# Shaping a nanobody against 4-hydroxyphenylpyruvate dioxygenase

Target, a eukaryotic 4-hydroxyphenylpyruvate dioxygenase sequence: MSAPVYTGFDHLTFTVSNAKQAASYYATRFGFRHVAYRGLETGSRDVVSHVVQQDKVVFVFESPLQPELRKDMTEDISRRGDAVKDVAFAVSDAETIYKKAVTRGAKSIHPPHEERDEHGSVILATVATYGDVQHTFVERRDYTGVFLPGFVDHKTALRWEDPLELLL

Starting nanobody: QVQLVESGGGLVQAGGSLRLSCAASGSIFSNNTMGWYRQAPGKQRELVAAIDSNGRPYYADSVKGRFTISRDNAKNTVYLQMNSLKPGDTAVYYCNLQLPRLSGGRDYWGQGTQVTVSS

Computed backbone of the complex, before any changes:
């Protein structure tokens, strides 16, 4: 019998008023590389996400796309400003770690579930302890995509922002 | 805008069975997780069981082997078959529908249905 293996941080998620601006700030000021994107073009109707990375440090900046549909995010930003929403951990068994956390008194935010795209699947689960910060357990298994299911690489995202691309 | 309507709660003797249903209506994304939470007086709300759109279930240890969750994606309805009920299962049971974290993570709650298990 072996315990689930915690293998480190997966990423940090910040809820911010302008995800693109926050990601650009870290890229230009701290040398982070733009890695991945999720937004309207990828089928996300509620949230836009920009992923930046330096070495093993991965930051996700998220903003509501439709404030009326995500009043929770809008109210959180109004109360706390731009802040860390989620500290995600890479784990070997998300379901078992989630169960242990809930047994120890963590609040369930999202039960274990599978998300998938053409690059494979992951198992995710999310809990909250005290305070406003959540923890997502990420079981990546053999997933080969750029970040997580539903994200596209930064180069693909740039094509949607290029005015010359729209003219061609 | 998703509305959740629970049914099937009630009073039952220990060892008995109940089946809860929850129908979701409105603008429902196909990739979601539905489930049941319960809250007994003086206790925190706890997850009972959940099932994702691929049919993968999750059960709390306290109900595993006794409860079975299932869903009908065509009807956007989740079911909880509760067998071998114990007095400790007495609680208000809430239906929940939750979008994946990667799709923004919004969730929706029903109004709750009372389950009472008598000795």
């Amino acid at each position: 019998m072996s315990a689930p293996v915690y293998t480190g941080f997966d990423h940090l998620t910040f809820t911010v008023s302008n995800a693109k601006q926050a990601a650009s700030y870290y890229a230009t000021r701290f040398g982070f590389r733009h890695v991945a994107y999720r937004g309207l073009e990828t089928g996300s109707r509620d949230v836009v996400s920009h992923v930046v990375q330096q070495d093993k440090v991965v930051f996700v900046f998220e903003s509501p796309l439709q404030p009326e549909l995500r009043k929770d995010m809008t109210e959180d930003i109004s109360r706390r400003g731009d802040a860390v929403k989620d500290v995600a951990f890479a784990v070997s068994d998300a379901e078992t770690i989630y169960k242990k956390a809930v047994t120890r008194g963590a609040k369930s935010i999202h039960p274990p579930h599978e998300e998938r795209d053409e690059h494979g699947s992951v198992i995710l689960a999310t809990v909250a302890t005290y305070g406003d910060v959540q923890h997502t357990f990420v079981e990546r298994r053999d997933y080969t995509g750029v970040f997580l299911p539903g994200f596209v690489d930064h180069k693909t995202a740039l094509r949607w922002e290029d005015p010359l691309e729209l003219l061609l | 805008q998703v509305q959740l309507v629970e049914s099937g709660g009630g009073l039952v003797q220990a060892g008995g069975s109940l089946r809860l249903s929850c129908a979701a209506s409105g603008s429902i994304f196909s990739n979601n997780t539905m489930g049941w939470y319960r809250q007994a007086p003086g206790k925190q709300r706890e997850l009972v069981a959940a099932i994702d759109s691929n049919g993968r279930p999750y059960y709390a240890d306290s109900v595993k082997g006794r409860f079975t969750i299932s869903r009908d994606n065509a009807k956007n309805t989740v079911y909880l078959q509760m067998n071998s009920l114990k007095p400790g299962d007495t609680a208000v049971y809430y239906c929940n529908l939750q979008l994946p974290r990667l799709s923004g993570g919004r969730d929706y709650w029903g109004q709750g249905t009372q389950v009472t298990v008598s000795s």

Numbering runs sequentially along each chain. At the start, the binder's framework and CDR2 loop cover target residues E95, Y98 and K99 and the stretch from S108 to E114. CDR3 reaches target R70, D86 and E115, while CDR1 meets target R45 and H110.

Structures and outcomes alike come from computation, not from an assay. Each round mutates the parent, the best binder so far, and is judged against it.

## Across the binding loops

Round 1. Does F29D+D52H make a better or a worse binder?

Result: A far worse one, by prediction. In the parent, F29 rests against target R45, while D52 lies on target H113 and hydrogen-bonds to the backbone of E114. The variant has no reliable placement on the target, and neither mutation can be blamed alone.

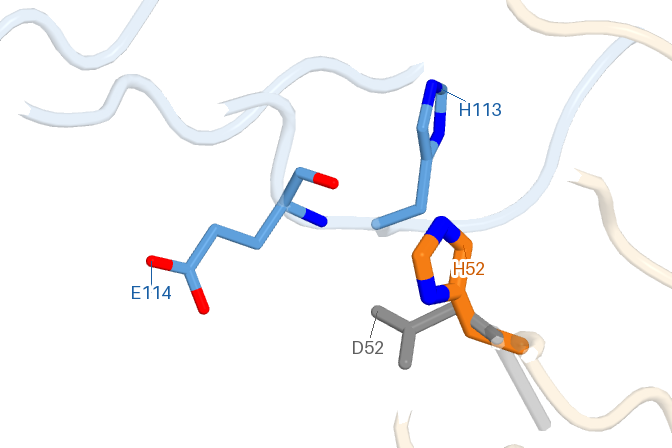
D52H beside target H113 and E114, with the old side chain gray, the new one orange and target residues blue. In every panel, a dashed line is a polar contact in that particular model; the description keeps to bonds found in a majority of the models.

Round 2. Should G104S be considered a gain-of-binding variant?

Result: No, it is predicted to lose binding. The glycine's backbone hydrogen bond to target R70 gives way to a serine bond with target K85. Binder P100 and R101 lose their contacts with target E115, and R101 approaches the like charge of target R38. Even a small side chain here seems to disturb CDR3.

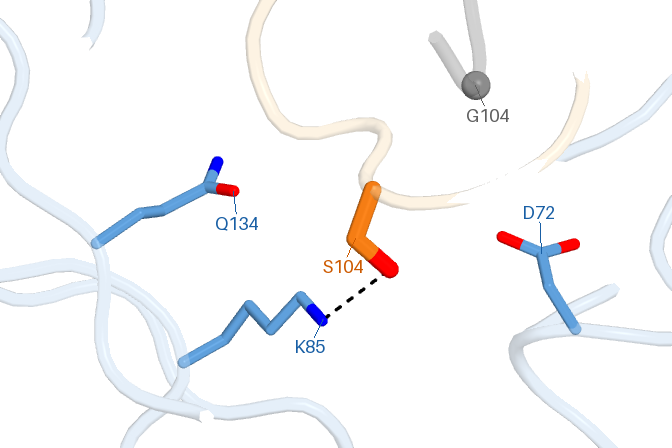
G104S with target D72, K85 and Q134, the old binder laid onto the new pose.

Round 3. Would G105Q tighten or loosen the grip on the target?

Result: Loosen it greatly, in the model. Binder G105 only grazes target R70, yet the variant cannot be placed with confidence. That faint contact does not explain the loss; perhaps the loop needs glycine's backbone freedom.

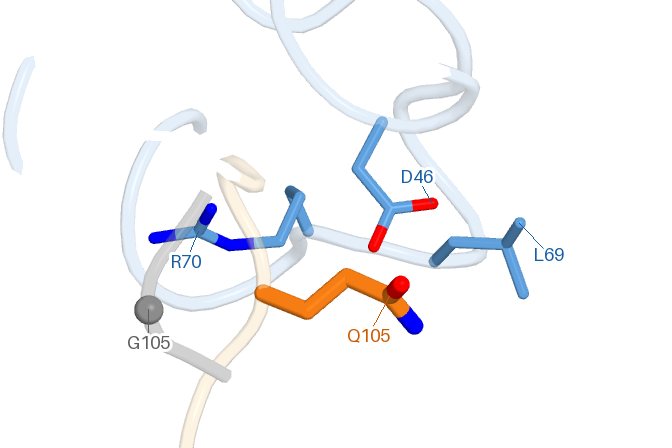
G105Q laid onto the parent's pose, near target D46, L69 and R70.

Round 4. Is D52L+N54T bad news for binding?

Result: Yes, very bad news for predicted binding. The parent's D52 engages target H113 and E114, and its N54 brushes target E114 and R116. No dependable pose emerges for the variant. Leucine cannot make aspartate's side-chain hydrogen bond, a plausible cause, although threonine may contribute.

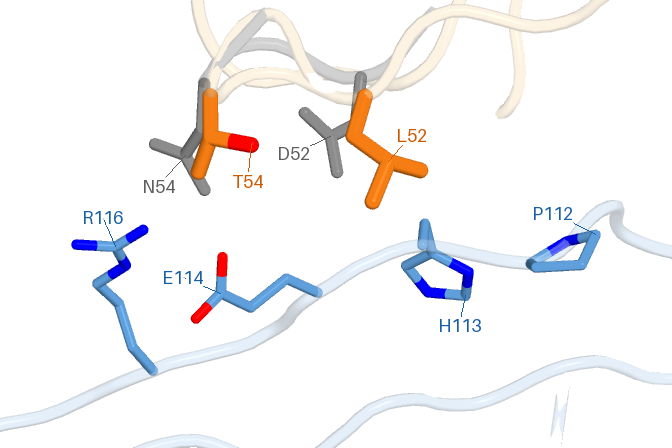
D52L+N54T laid onto the parent's pose, near target H113, E114 and R116.

## The C-terminal side of CDR3

Round 5. What does R106P do to binding?

Result: It strengthens predicted binding, and R106P is carried forward. Arginine lies against target L69 and R70 and bonds to the L69 backbone, whereas proline only skims target R70 and D72. The pose shifts and binder S103 gains a hydrogen bond to target E62, though binder R101 loses its bond to target E115 and nears positive R70. Proline restricts the backbone, which may favor a loop shape worth more than the lost contacts.

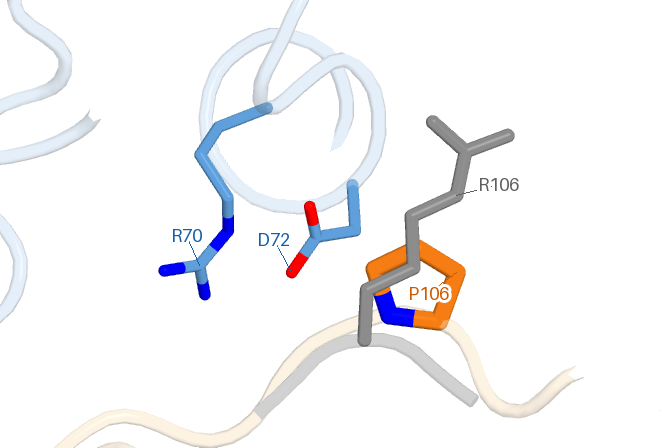
R106P with target R70 and D72, the old binder laid onto the new pose.

Round 6. Does D107S turn this into a better or a worse binder?

Result: A better binder, as computed, so D107S joins the parent. Neither residue touches the target consistently, and binder Q98 loses its hydrogen bond to the backbone of target I109. The contacts do not explain this gain.

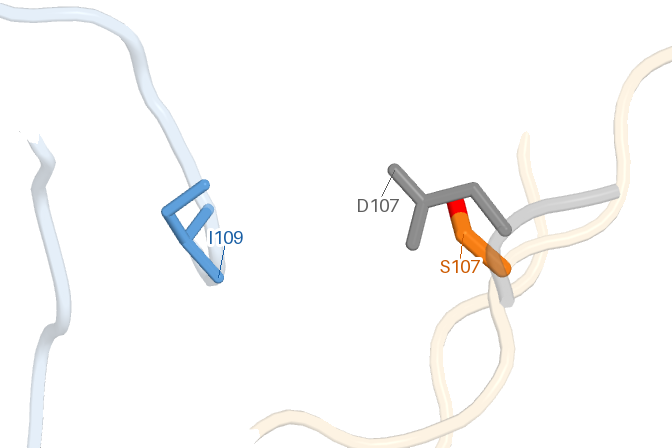
D107S shown with target I109.

## CDR2 and CDR1

Round 7. Does D52G+R56W count as a gain-of-binding variant?

Result: No, modelled binding falls sharply. Glycine gives up D52's hold on target H113 and E114. Tryptophan spreads over target P112, H113, E114 and I123, but forfeits R56's salt bridge to target E95. Broader contact apparently cannot replace these polar interactions, though the mutations' separate effects are unknown.

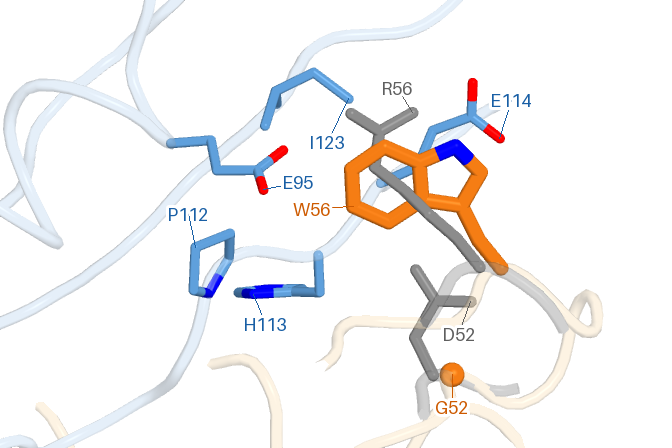
D52G+R56W among target E95, P112, H113, E114 and I123.

Round 8. Would N54D tighten or loosen the grip?

Result: Loosen it severely, the prediction says. In this parent, N54 hydrogen-bonds to the backbone of target E114 and leans on target R116. With aspartate, no trustworthy pose appears. Although similar in size, aspartate lacks asparagine's hydrogen-bond donor and brings negative charge near target E114. Either could be the cause.

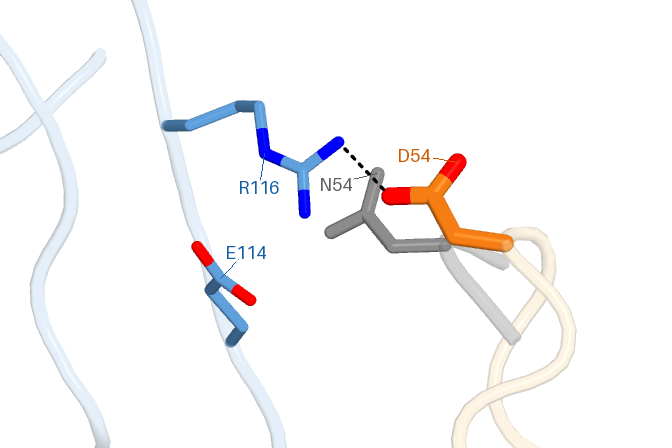
N54D beside target E114 and R116.

Round 9. Does F29W+D52L spell bad news for binding?

Result: Yes, computed binding is far weaker. Tryptophan keeps the contact with target R45, and leucine still meets target H113, but the bond to E114 disappears. Binder framework residues Y37, L47 and A50 also lose contacts with target S108, Y98 and P111, respectively. Every variant replacing D52 fares far worse, which suggests it matters, although it is never mutated alone.

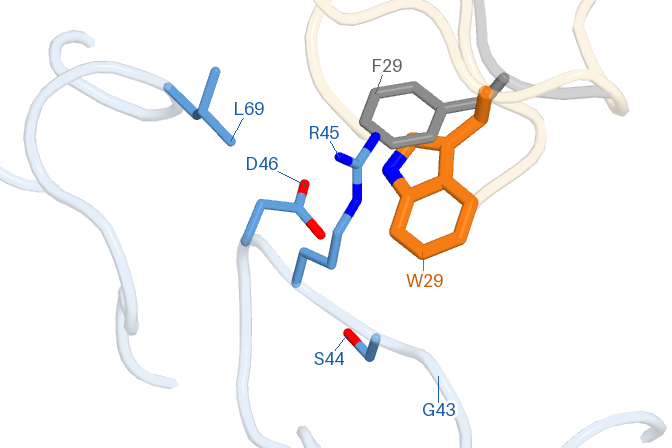
F29W near target R45, D46 and L69.

## The middle of CDR3

Round 10. What does L102D do to binding?

Result: It weakens predicted binding. The parent's L102 now nestles against target V60 and F151, its backbone bonded to target Q134. Aspartate instead forms a salt bridge with target R38 while sitting near negative E62. The new ion pair seems a poor exchange for nonpolar contact.

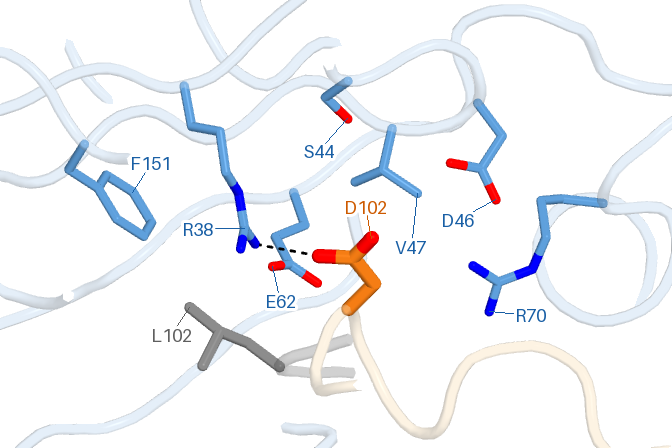
L102D with target R38, E62 and F151.

Round 11. Is the binder better or worse with R101H?

Result: Worse, in the model. Here the parent's R101 forms a salt bridge with target D46, despite lying near positive R70. Histidine touches target V47 instead, and binder S103 loses a backbone bond to target E62. Shorter and mostly neutral, histidine probably cannot stand in for arginine.

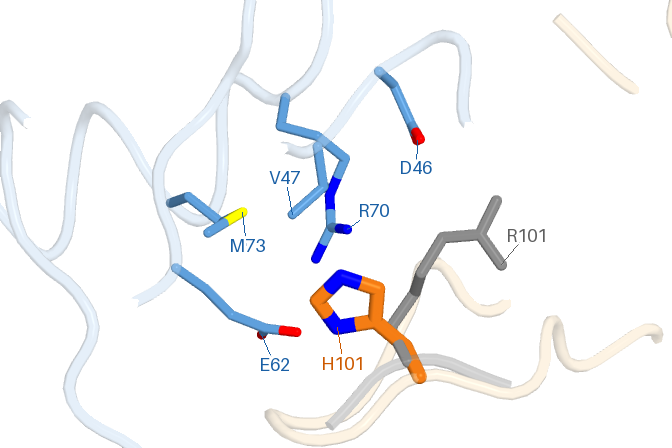
R101H near target D46, V47, E62 and R70.

Round 12. Should R101P be considered a gain-of-binding variant?

Result: No, a large loss is predicted. Proline leaves target D46 for H110, H113 and T126, and binder L102 comes away from target V60 and F151. Besides removing the salt bridge, proline appears to redirect the loop, so its benefit at binder position 106 does not transfer here.

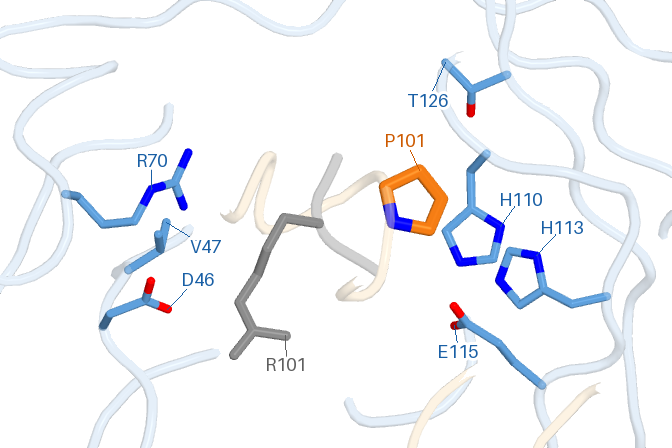
R101P with target D46, H110, H113 and T126.

Round 13. Would Q98M+L102R tighten or loosen the hold on the target?

Result: Loosen it, as modelled. Methionine keeps the contact with target H110 and adds P111. Arginine trades target V60 and F151 for L124, T136 and L148, and sits near positive R38. Binder S103 and G104 lose backbone bonds to the target. Charge at position 102 again looks unfavorable, but Q98M may share the blame.

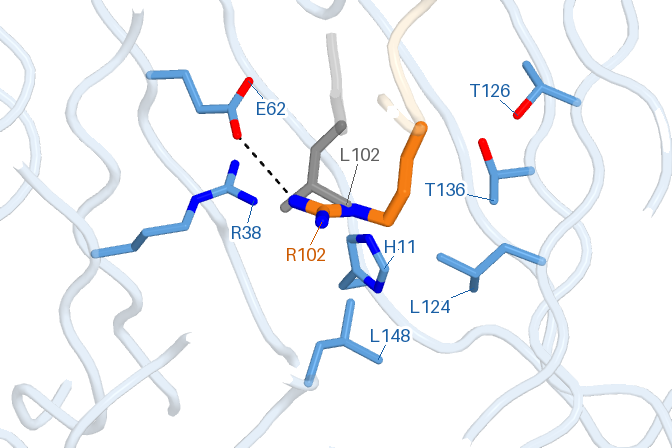
L102R near target R38, L124, T136 and L148.

Round 14. Is L102F+G104F bad news for binding?

Result: Yes, binding is expected to weaken. F102 retains target V60 and F151 and adds F147 and L148, but its backbone bond moves from target Q134 to R38. F104 lies against target D46 without glycine's bond to R70, and binder R101 switches its salt bridge from target D46 to D86. The added bulk at either position may rearrange the loop unfavorably.

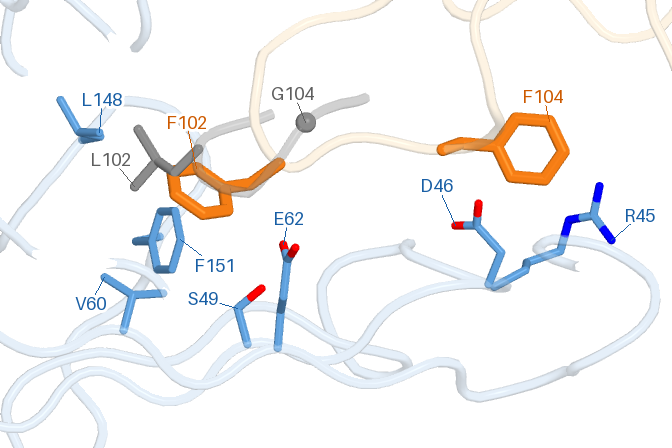
L102F+G104F with target D46, V60, L148 and F151, the old binder laid onto the new pose.

## CDR1 and the target helix

Round 15. What does F29Q+Y58F do to binding?

Result: It strengthens predicted binding, and both mutations are kept. Glutamine gives up F29's contact with target R45 and only brushes D46. F58 covers target E95, Y98, K99 and P112 just as tyrosine does, suggesting the hydroxyl is dispensable. The contacts offer no clear reason for the gain, and neither mutation can take sole credit.

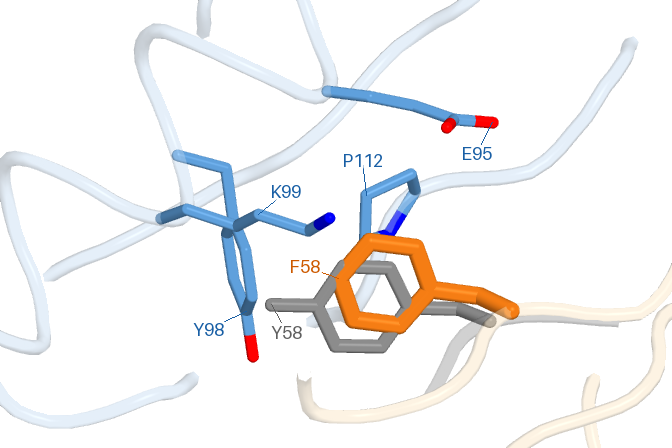
Y58F against target E95, Y98, K99 and P112.

## What this target wants from a binder

The best design carries F29Q+Y58F+R106P+D107S. Its interface is modelled with confidence, and it is predicted to bind far better than the start.

Final nanobody: QVQLVESGGGLVQAGGSLRLSCAASGSIQSNNTMGWYRQAPGKQRELVAAIDSNGRPFYADSVKGRFTISRDNAKNTVYLQMNSLKPGDTAVYYCNLQLPRLSGGPSYWGQGTQVTVSS

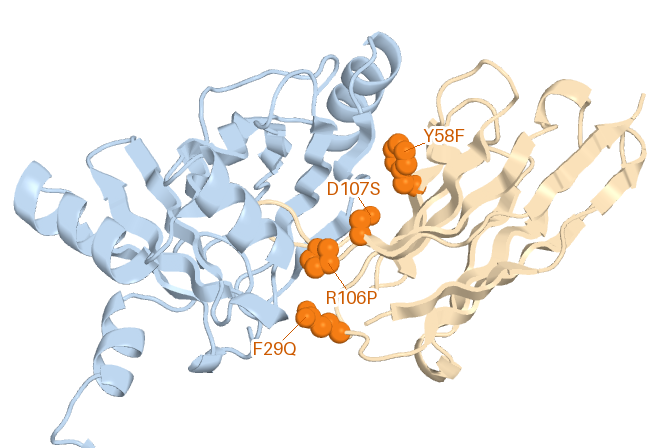
The whole final complex, target pale blue and binder pale orange, with side chains that differ from the start as orange spheres.

Along the target's helix and neighboring strand, the predictions favor an aromatic ring at binder position 58, with nonpolar L47 and A50 against target P111. Binder R56 and D61 supply opposite charges to target E95 and K99. Short polar side chains, binder D52 and neutral N54, suit the backbone of target E114.

In CDR3, they favor arginine at 101 for target D46 and leucine at 102 for the nonpolar patch around target V60 and F151. Binder S103 bonds to target E62, followed by glycines at 104 and 105, proline at 106 and serine at 107.

The predictions argue against an acid at binder position 54, histidine or proline at 101, charge at 102 and side chains at 104 or 105. Paired mutations also caution against replacing D52. New contacts tend not to pay when they displace the existing hydrogen bonds, salt bridges or nonpolar fit.